# Nanobody substitutions against a Microbacterium Ig-like protein

The target is an Ig-like domain-containing protein from Microbacterium, and the sequence shown may be one domain of it.

Target sequence: MLRALDPAESPASDAYRVPWHVDRDDPAHPLIVNESPDALTYVRIHVADGDHAPDRESWGRMGPGESRELCLCGCDLDDTTVTITWFRADGELEWAWAFVL

Starting nanobody (VHH): QVQLVESGGGLVQAGGSLRLSCAASGRISRFIFTAWFRQAPGKEREFVAAVIANSPNQYADSVKGRFTISRDNAKNTVFLQMNSLKPEDTAVYYCAAGKETGNFVRESDAEYWGQGTQVTVSS

Here is the predicted structure of the unmutated complex.
């Protein structure tokens, strides 16, 4: 369930599917993949590591199938949360999705 | 893999309180969220409350003001304090957790589930 939709009224059939896949084979260097058929824009990565202020990386445009590696080498992975924010190519709404390793 | 074990269910009169616990065999900080769902007989399982990393807790409208979810990392446990219980709260309560979620926790985001604990509120 993503931010732009009202989950109580139209949950599954019209819901925008999460475009992301996270490959955790190396949790300190997860691979983030846009598995959707659409380009995603203004992609930003927010990393919160314990009490530290979240770091932000700007990844810009990610086309279908494109992947990028996130380096978390200096982070305490047990206390790290990652949030991805983005827009759809034609959309005005900012979407958010969060995960742990 | 991670196991979730609920406890604290039981029989209580309307207006009473119960505190449910969800103990994790692994660290609960390895989840982006831990949540409670419930299922009454003949009904679909519904969201109750969630604690989410770096985000405000979430509550179903039907329980706001009466239920409080909290997390104790030292005890590796999530609690659901249920006050002012009503017969409509009668259900099996399930603890669930996942490593990924959008703005709102959905049942489909849950990767790990407990076995459930029965809560029965008599009128």
């Amino acid at each position: 369930m993503l931010r732009a939709l009202d989950p109580a009224e139209s949950p599954a059939s019209d819901a925008y599917r999460v475009p992301w896949h996270v490959d955790r084979d190396d949790p300190a260097h997860p691979l983030i993949v846009n598995e959707s058929p659409d380009a995603l824009t203004y992609v930003r990565i927010h990393v919160a590591d314990g009490d530290h202020a979240p770091d932000r990386e700007s990844w810009g445009r990610m086309g279908p199938g494109e992947s990028r590696e996130l380096c978390l080498c200096g982070c305490d992975l047990d206390d790290t949360t990652v949030t991805i924010t983005w827009f759809r190519a034609d959309g005005e709404l900012e979407w958010a999705w969060a995960f742990v390793l | 893999q991670v196991q979730l074990v609920e406890s604290g269910g039981g029989l209580v009169q309307a207006g009473g309180s119960l505190r449910l616990s969800c103990a994790a065999s692994g660290r609960i900080s390895r989840f982006i969220f831990t949540a409670w769902f419930r299922q009454a007989p003949g009904k679909e399982r519904e969201f109750v409350a969630a604690v989410i990393a770096n985000s405000p807790n979430q509550y179903a409208d039907s329980v706001k003001g009466r239920f409080t979810i909290s997390r104790d990392n030292a005890k590796n446990t999530v609690f659901l304090q249920m006050n002012s219980l009503k017969p409509e709260d009668t259900a099996v309560y399930y603890c669930a957790a996942g490593k990924e979620t959008g703005n709102f926790v959905r049942e489909s985001d849950a990767e790990y589930w407990g076995q459930g604990t029965q809560v029965t509120v008599s009128s």

The site combines strand residues, including the target's T81 and A96 to F99, with loop residues such as R24, D78, V100 and the N-terminus. Numbering is sequential along each chain and follows no antibody scheme. All structures and binding outcomes here are computed predictions, with no experiments behind them.

Each mutant is compared with the parent sequence, meaning the best design so far. Every substitution is in the nanobody.

## F31Q+T101R+N103F

What follows from changing one CDR1 residue and two in CDR3? Predicted affinity is about the same. Q31 grazes the target's V100 as F31 did, R101 keeps the backbone hydrogen bond to the target's A98, and position 103 remains loosely against the target's N-terminal stretch. The binder's R106 gains a salt bridge to the target's D6, while the binder's S29 loses its hydrogen bond to the target's D78 backbone. These changes may offset each other.

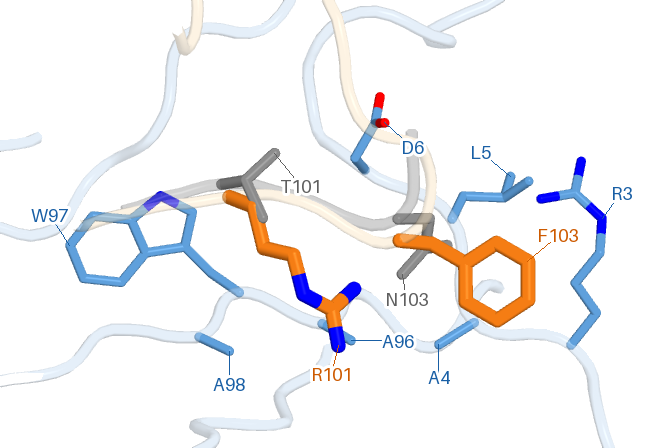
N103F and T101R with target residues including R3, A4, D6 and A98; in close-ups, old side chains are gray, new ones orange and target residues blue. Dashes in these pictures mark polar contacts in a single prediction; the text follows the consensus of the predictions, so the two can differ.

## K99W

How does tryptophan fare in place of this CDR3 lysine? The mutant is predicted to bind more weakly. K99 rests against the target's V100 and shares a backbone hydrogen bond with it. With W99 the complex cannot be modelled reliably, so any problem with the bulky ring is conjecture. The parent stays.

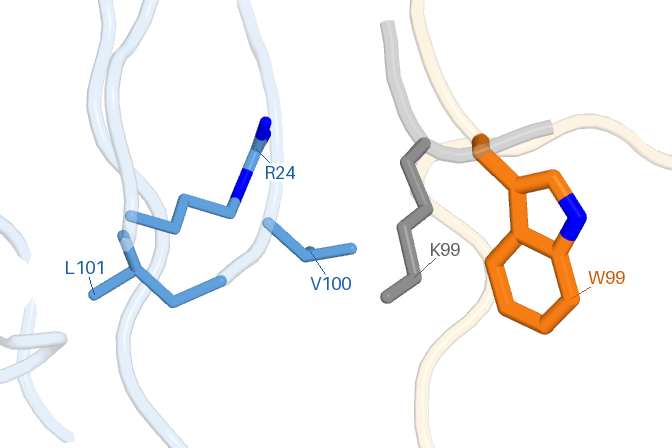
K99W with the target's R24, V100 and L101.

## N103R

What does a positive charge at CDR3 position 103 do? Predicted binding is essentially unchanged. N103 only brushes the target, whereas R103 hydrogen-bonds to the target's A4 backbone and, through its own backbone, to the target's D6, which it also lies against. Meanwhile the binder's R27 and S29 lose their polar links to the target's D78, perhaps cancelling the gain.

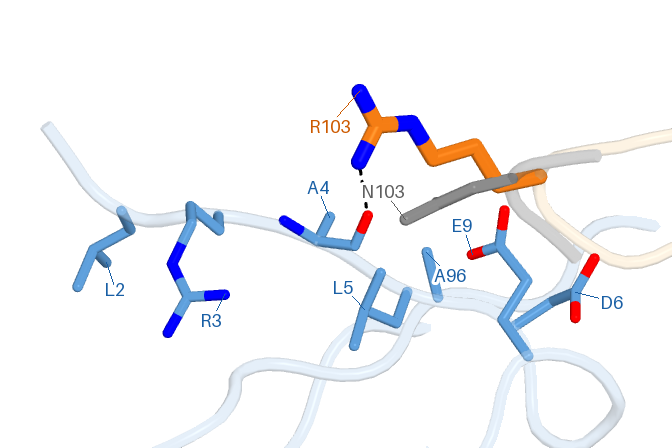
N103R with target residues including A4, L5 and D6.

## R27K+K99I+T101W

What happens when a conservative CDR1 swap accompanies two hydrophobic residues in CDR3? Predicted affinity is much lower. In the parent, R27 forms a salt bridge with the target's D78, while K99 and T101 pair with the target's backbone at V100 and A98. The mutant has no trustworthy modelled position, and no single substitution can be blamed.

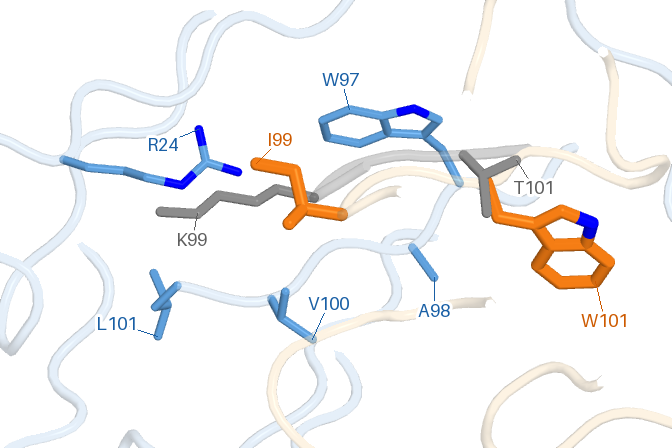
K99I and T101W with target residues including R24, A98 and V100.

## R106V

What if a long, charged CDR3 side chain becomes short and nonpolar? This is predicted to boost binding, and the mutant becomes the parent sequence. R106 has no consistent partner on the target, and V106 merely skims the target's M1. So little contact does not explain the gain, though removing an unpaired charge or altering the loop's shape could contribute.

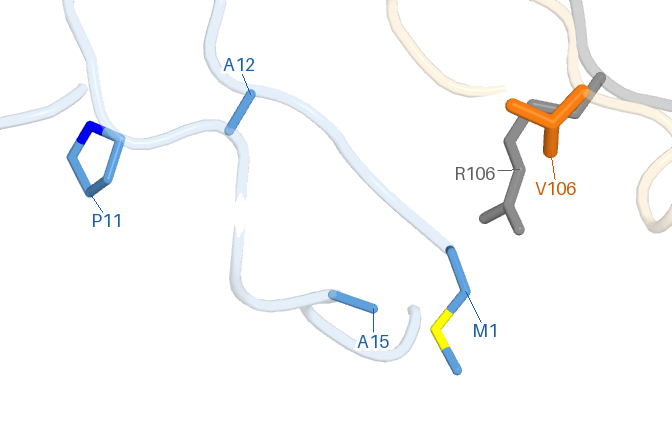
R106V with the target's M1, P11, A12 and A15.

## G102S

What is the effect of giving this CDR3 glycine a small side chain? Predicted affinity is lower. G102 lightly touches the target's L2, A96 and W97, and S102 presses more closely on L2. Closer contact need not be favorable: space may be tight here, or the loop may need backbone angles that glycine adopts most easily.

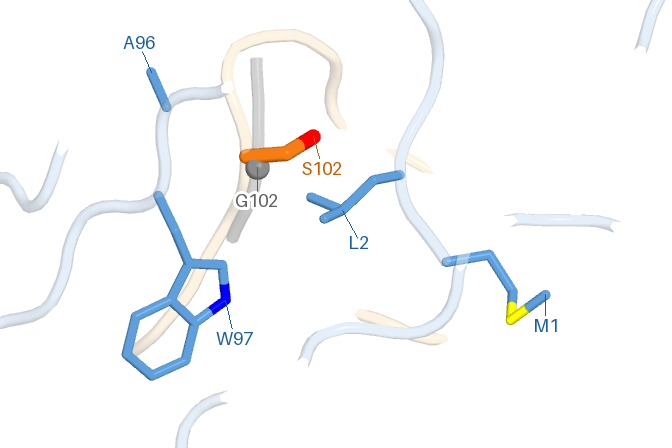
G102S with the target's M1, L2, A96 and W97.

## N54Y+E100D+S108N

How does the design respond to one CDR2 substitution and two in CDR3? It is predicted to bind far more weakly. In the parent, N54 hydrogen-bonds to the target's T81, and S108 grazes the target's M1. The binder's E100 forms a salt bridge with the target's R24 and lies against its W97 and F99. A shorter aspartate might not reach R24, and tyrosine might not fit beside T81, but the mutant's placement is too uncertain to tell.

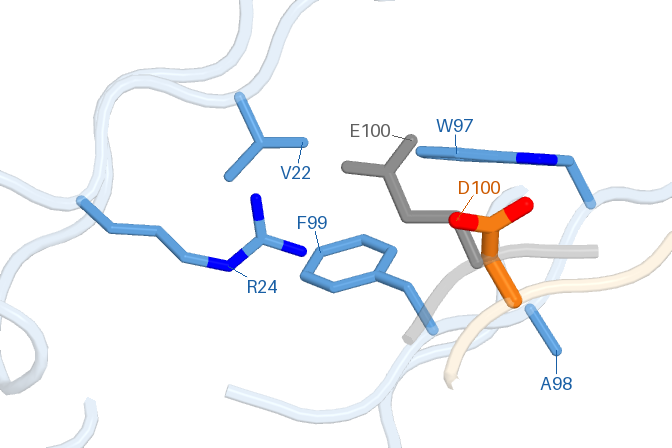
E100D with target residues including R24, W97 and F99.

## T101I

What does trading a hydroxyl for hydrocarbon do at CDR3 position 101? The substitution is predicted to diminish binding. I101 keeps the backbone hydrogen bond to the target's A98 and adds nonpolar contact with that residue. These contacts leave the loss unexplained, and the parent keeps T101.

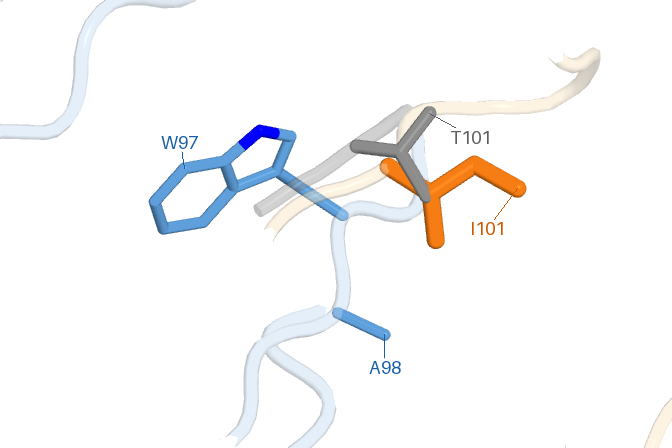
T101I with the target's W97 and A98.

## I32T

And what of the reverse exchange, at CDR1 position 32? Predicted affinity drops sharply. I32 sits on a largely nonpolar target patch made of T81, A98, F99 and V100, and the smaller T32 no longer reaches V100. The binder's N54 loses its bond to the target's T81, and its E100 loses the target's R24 and F99.

New contacts appear between the binder's R27, S29 and A53 and the target's D76, D79 and T81, respectively, without making up the loss. The rearrangement suggests that a sizeable hydrophobic residue here helps seat the whole nanobody.

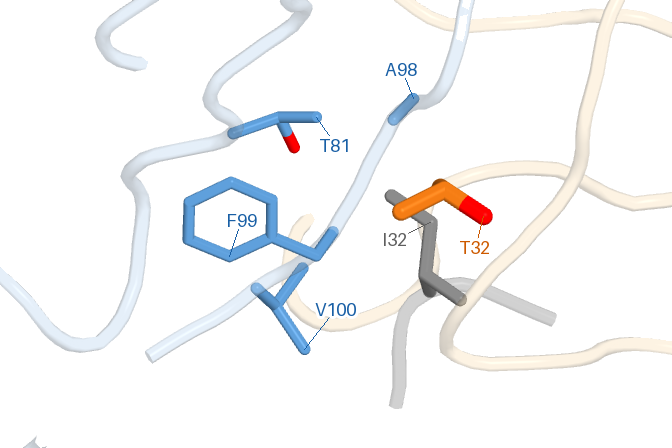
I32T with the target's T81, A98, F99 and V100.

## I32M

How does methionine compare at the same position? The mutant is predicted to bind more tightly and becomes the parent, carrying R106V with it. M32 covers the same target residues as I32, including V100. With the partners unchanged, the likely advantage is fit, since a flexible, unbranched side chain can follow the patch more closely while staying nonpolar.

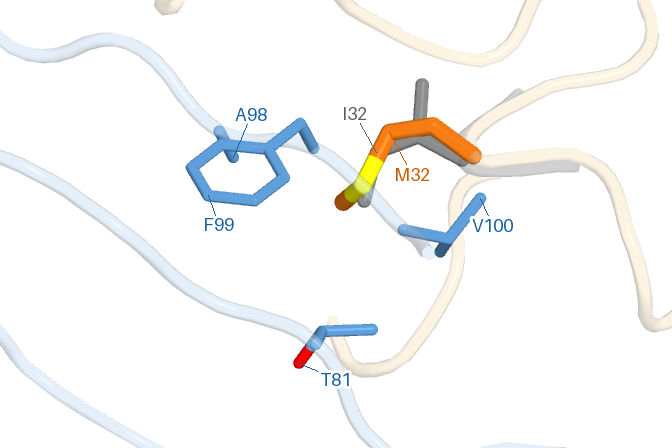
I32M with the target's T81, A98, F99 and V100.

## N103Q

What comes of lengthening the amide at position 103? Predicted affinity holds steady. In this parent, N103 rests on the target's L5. Q103 keeps that contact and adds a backbone hydrogen bond with the target's A96. As with arginine, extra bonding brings no net gain, so N103 stays.

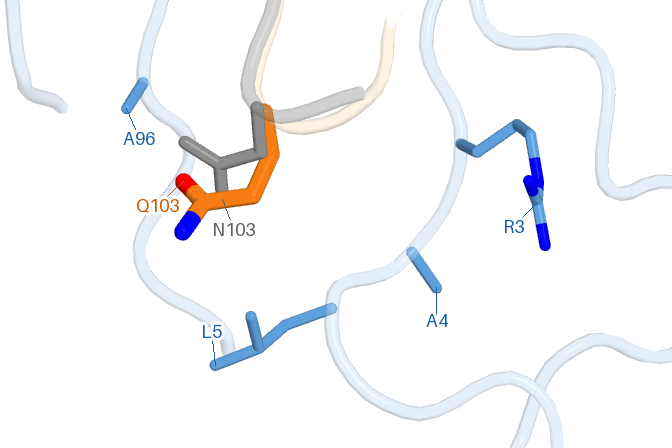
N103Q with the target's R3, A4, L5 and A96.

## E100R

What happens when the charge at CDR3 position 100 is reversed? This is predicted to diminish binding greatly. R100 still lies against the target's W97 and F99, but the salt bridge to the target's R24 gives way to neighboring positive charges. The binder's K99 also loses a hydrogen bond to the target's L101 backbone. Because the aromatic contacts survive, charge is the most plausible cause.

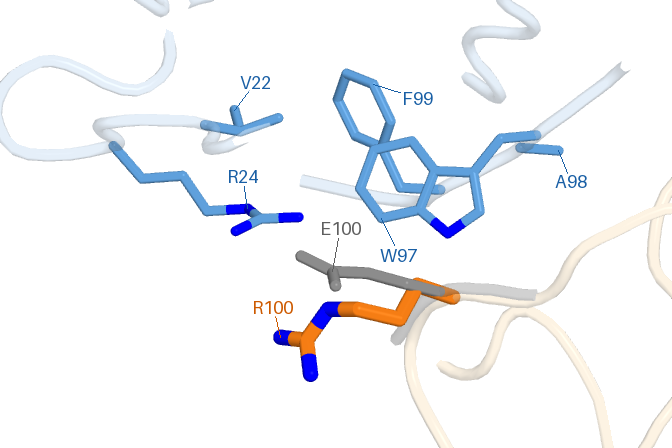
E100R with target residues including R24, W97 and F99.

## R30I

How does a branched hydrophobic residue do at CDR1 position 30? Predicted affinity is lower. In this parent R30 only grazes the target's V100, as does I30, so direct contacts offer no explanation. R30 forms a salt bridge with the target's D78 in the starting design, and a longer-range attraction to that acidic loop may still matter.

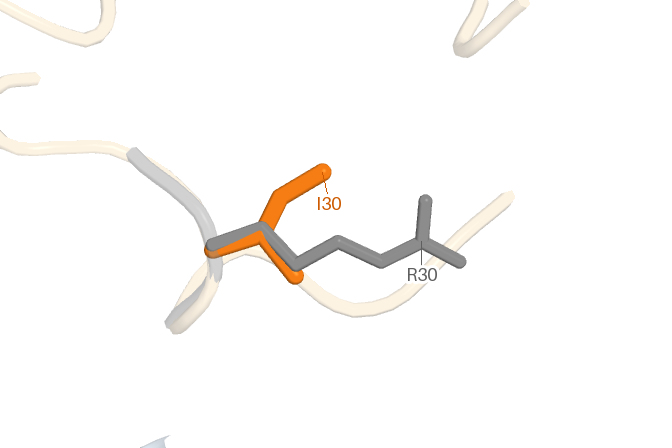
R30I, with no target residue close enough to be drawn.

## K99R

What changes when one basic residue replaces another at position 99? Predicted binding stays level, and the parent keeps K99. Both residues contact the target's V100, bond to its backbone and sit near the like-charged target residue R24. Arginine gains direct contact with R24 but gives up the hydrogen bond to the target's L101 backbone, an apparently even trade.

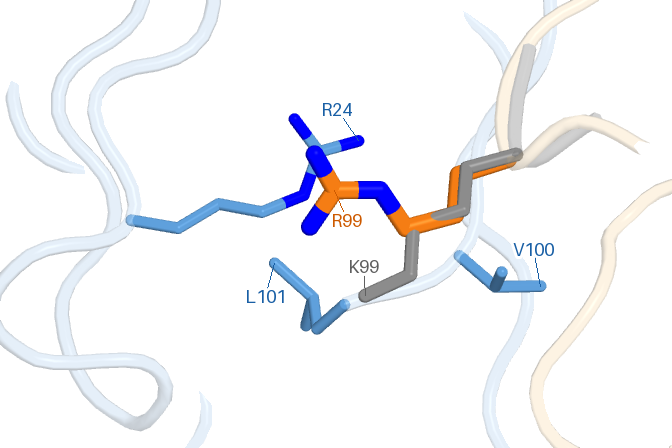
K99R with the target's R24, V100 and L101.

## G102M

What does a long side chain do at position 102? The mutant is predicted to bind much more weakly. Where glycine makes only light contact, M102 pushes against the target's L2, R3 and A4, and the binder's N103 loses its contact with the target's L5. Serine costs something and methionine costs more, which suggests there is little room here.

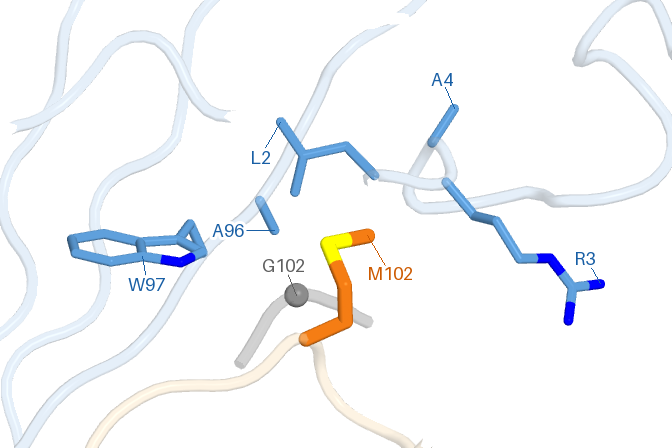
G102M with target residues including L2, R3 and A4.

## K99W with I32M and R106V present

How does tryptophan at 99 fare in the current parent? Predicted affinity is again lower. W99 keeps both kinds of contact with the target's V100 and removes a positive charge near the target's R24. However, the bond to the target's L101 goes, as does the salt bridge from the binder's E100 to R24. The binder's N54 and F104 gain contacts with the target's A48 and P7, respectively. Since arginine also forgoes the L101 bond without penalty, the broken salt bridge is the likelier cost.

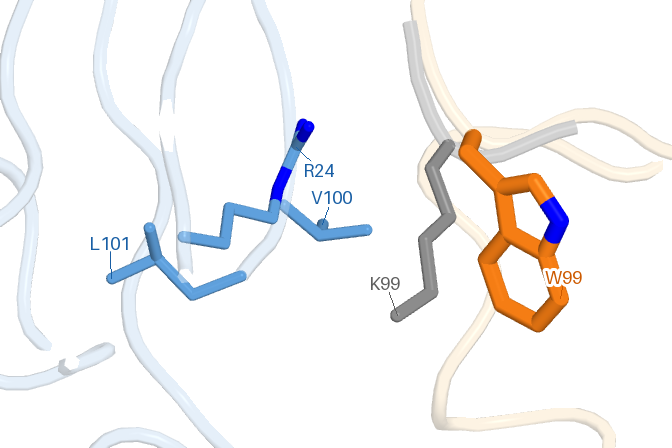
K99W with the target's R24, V100 and L101.

## S29R+K99R+T101M

What results from two arginines and a methionine spread over CDR1 and CDR3? Together they are predicted to boost binding, and all are kept. S29 only brushes the target's D78, whereas R29 forms a salt bridge with it. The binder's R30 gains contact with the target's D79 and a hydrogen bond to the target's T80 backbone. R99 behaves as it does alone, and M101 preserves the backbone bond to the target's A98.

K99R by itself is neutral, so the gain probably involves the other substitutions. The new salt bridge is an appealing explanation, but no mutant isolates it.

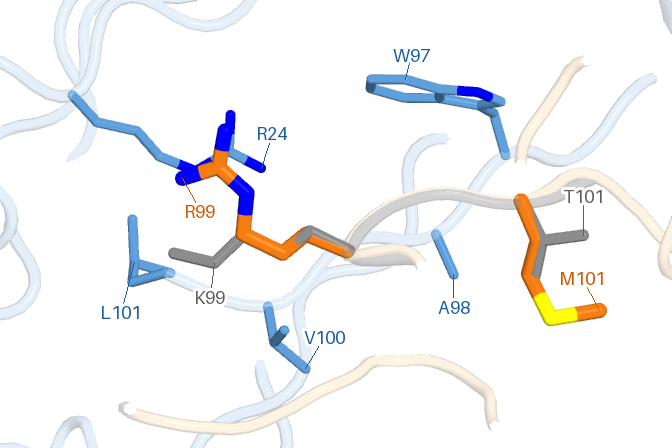
K99R and T101M with target residues including R24, A98 and V100.

## The resulting design

The best design overall is S29R+I32M+K99R+T101M+R106V. Its interface is modelled with confidence, and its predicted affinity is much higher than that of the starting nanobody.

Final sequence: QVQLVESGGGLVQAGGSLRLSCAASGRIRRFMFTAWFRQAPGKEREFVAAVIANSPNQYADSVKGRFTISRDNAKNTVFLQMNSLKPEDTAVYYCAAGREMGNFVVESDAEYWGQGTQVTVSS

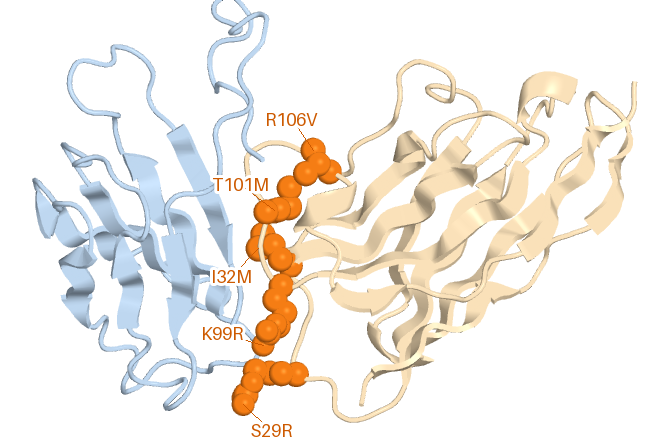
The whole final complex, with the target pale blue, the binder pale orange and side chains that differ from the start as orange spheres.

## What this target wants from a binder

The predictions favor a sizeable hydrophobic side chain at binder position 32, with methionine the best of those tried, covering the target's T81, A98, F99 and V100. They favor glutamate at binder position 100, paired with the target's R24 and lying against its W97 and F99. On either side, binder positions 99 and 101 pair with the target's backbone at V100 and A98. Lysine or arginine suits 99, while 101 accommodates threonine or, in the combination tested, methionine.

The best model also places binder arginines at 29 and 30 against the target's acidic D78 and D79 loop, and keeps the binder's N54 bonded to the target's T81. Glycine is preferred at binder position 102 and valine over arginine at 106, while 103 tolerates several side chains.

In the binder, the predictions argue against a small polar residue at 32, a positive charge at 100, tryptophan at 99, isoleucine at 30 or 101, and added bulk at 102. Extra contacts alone do not reliably raise predicted affinity, especially when existing ones are displaced.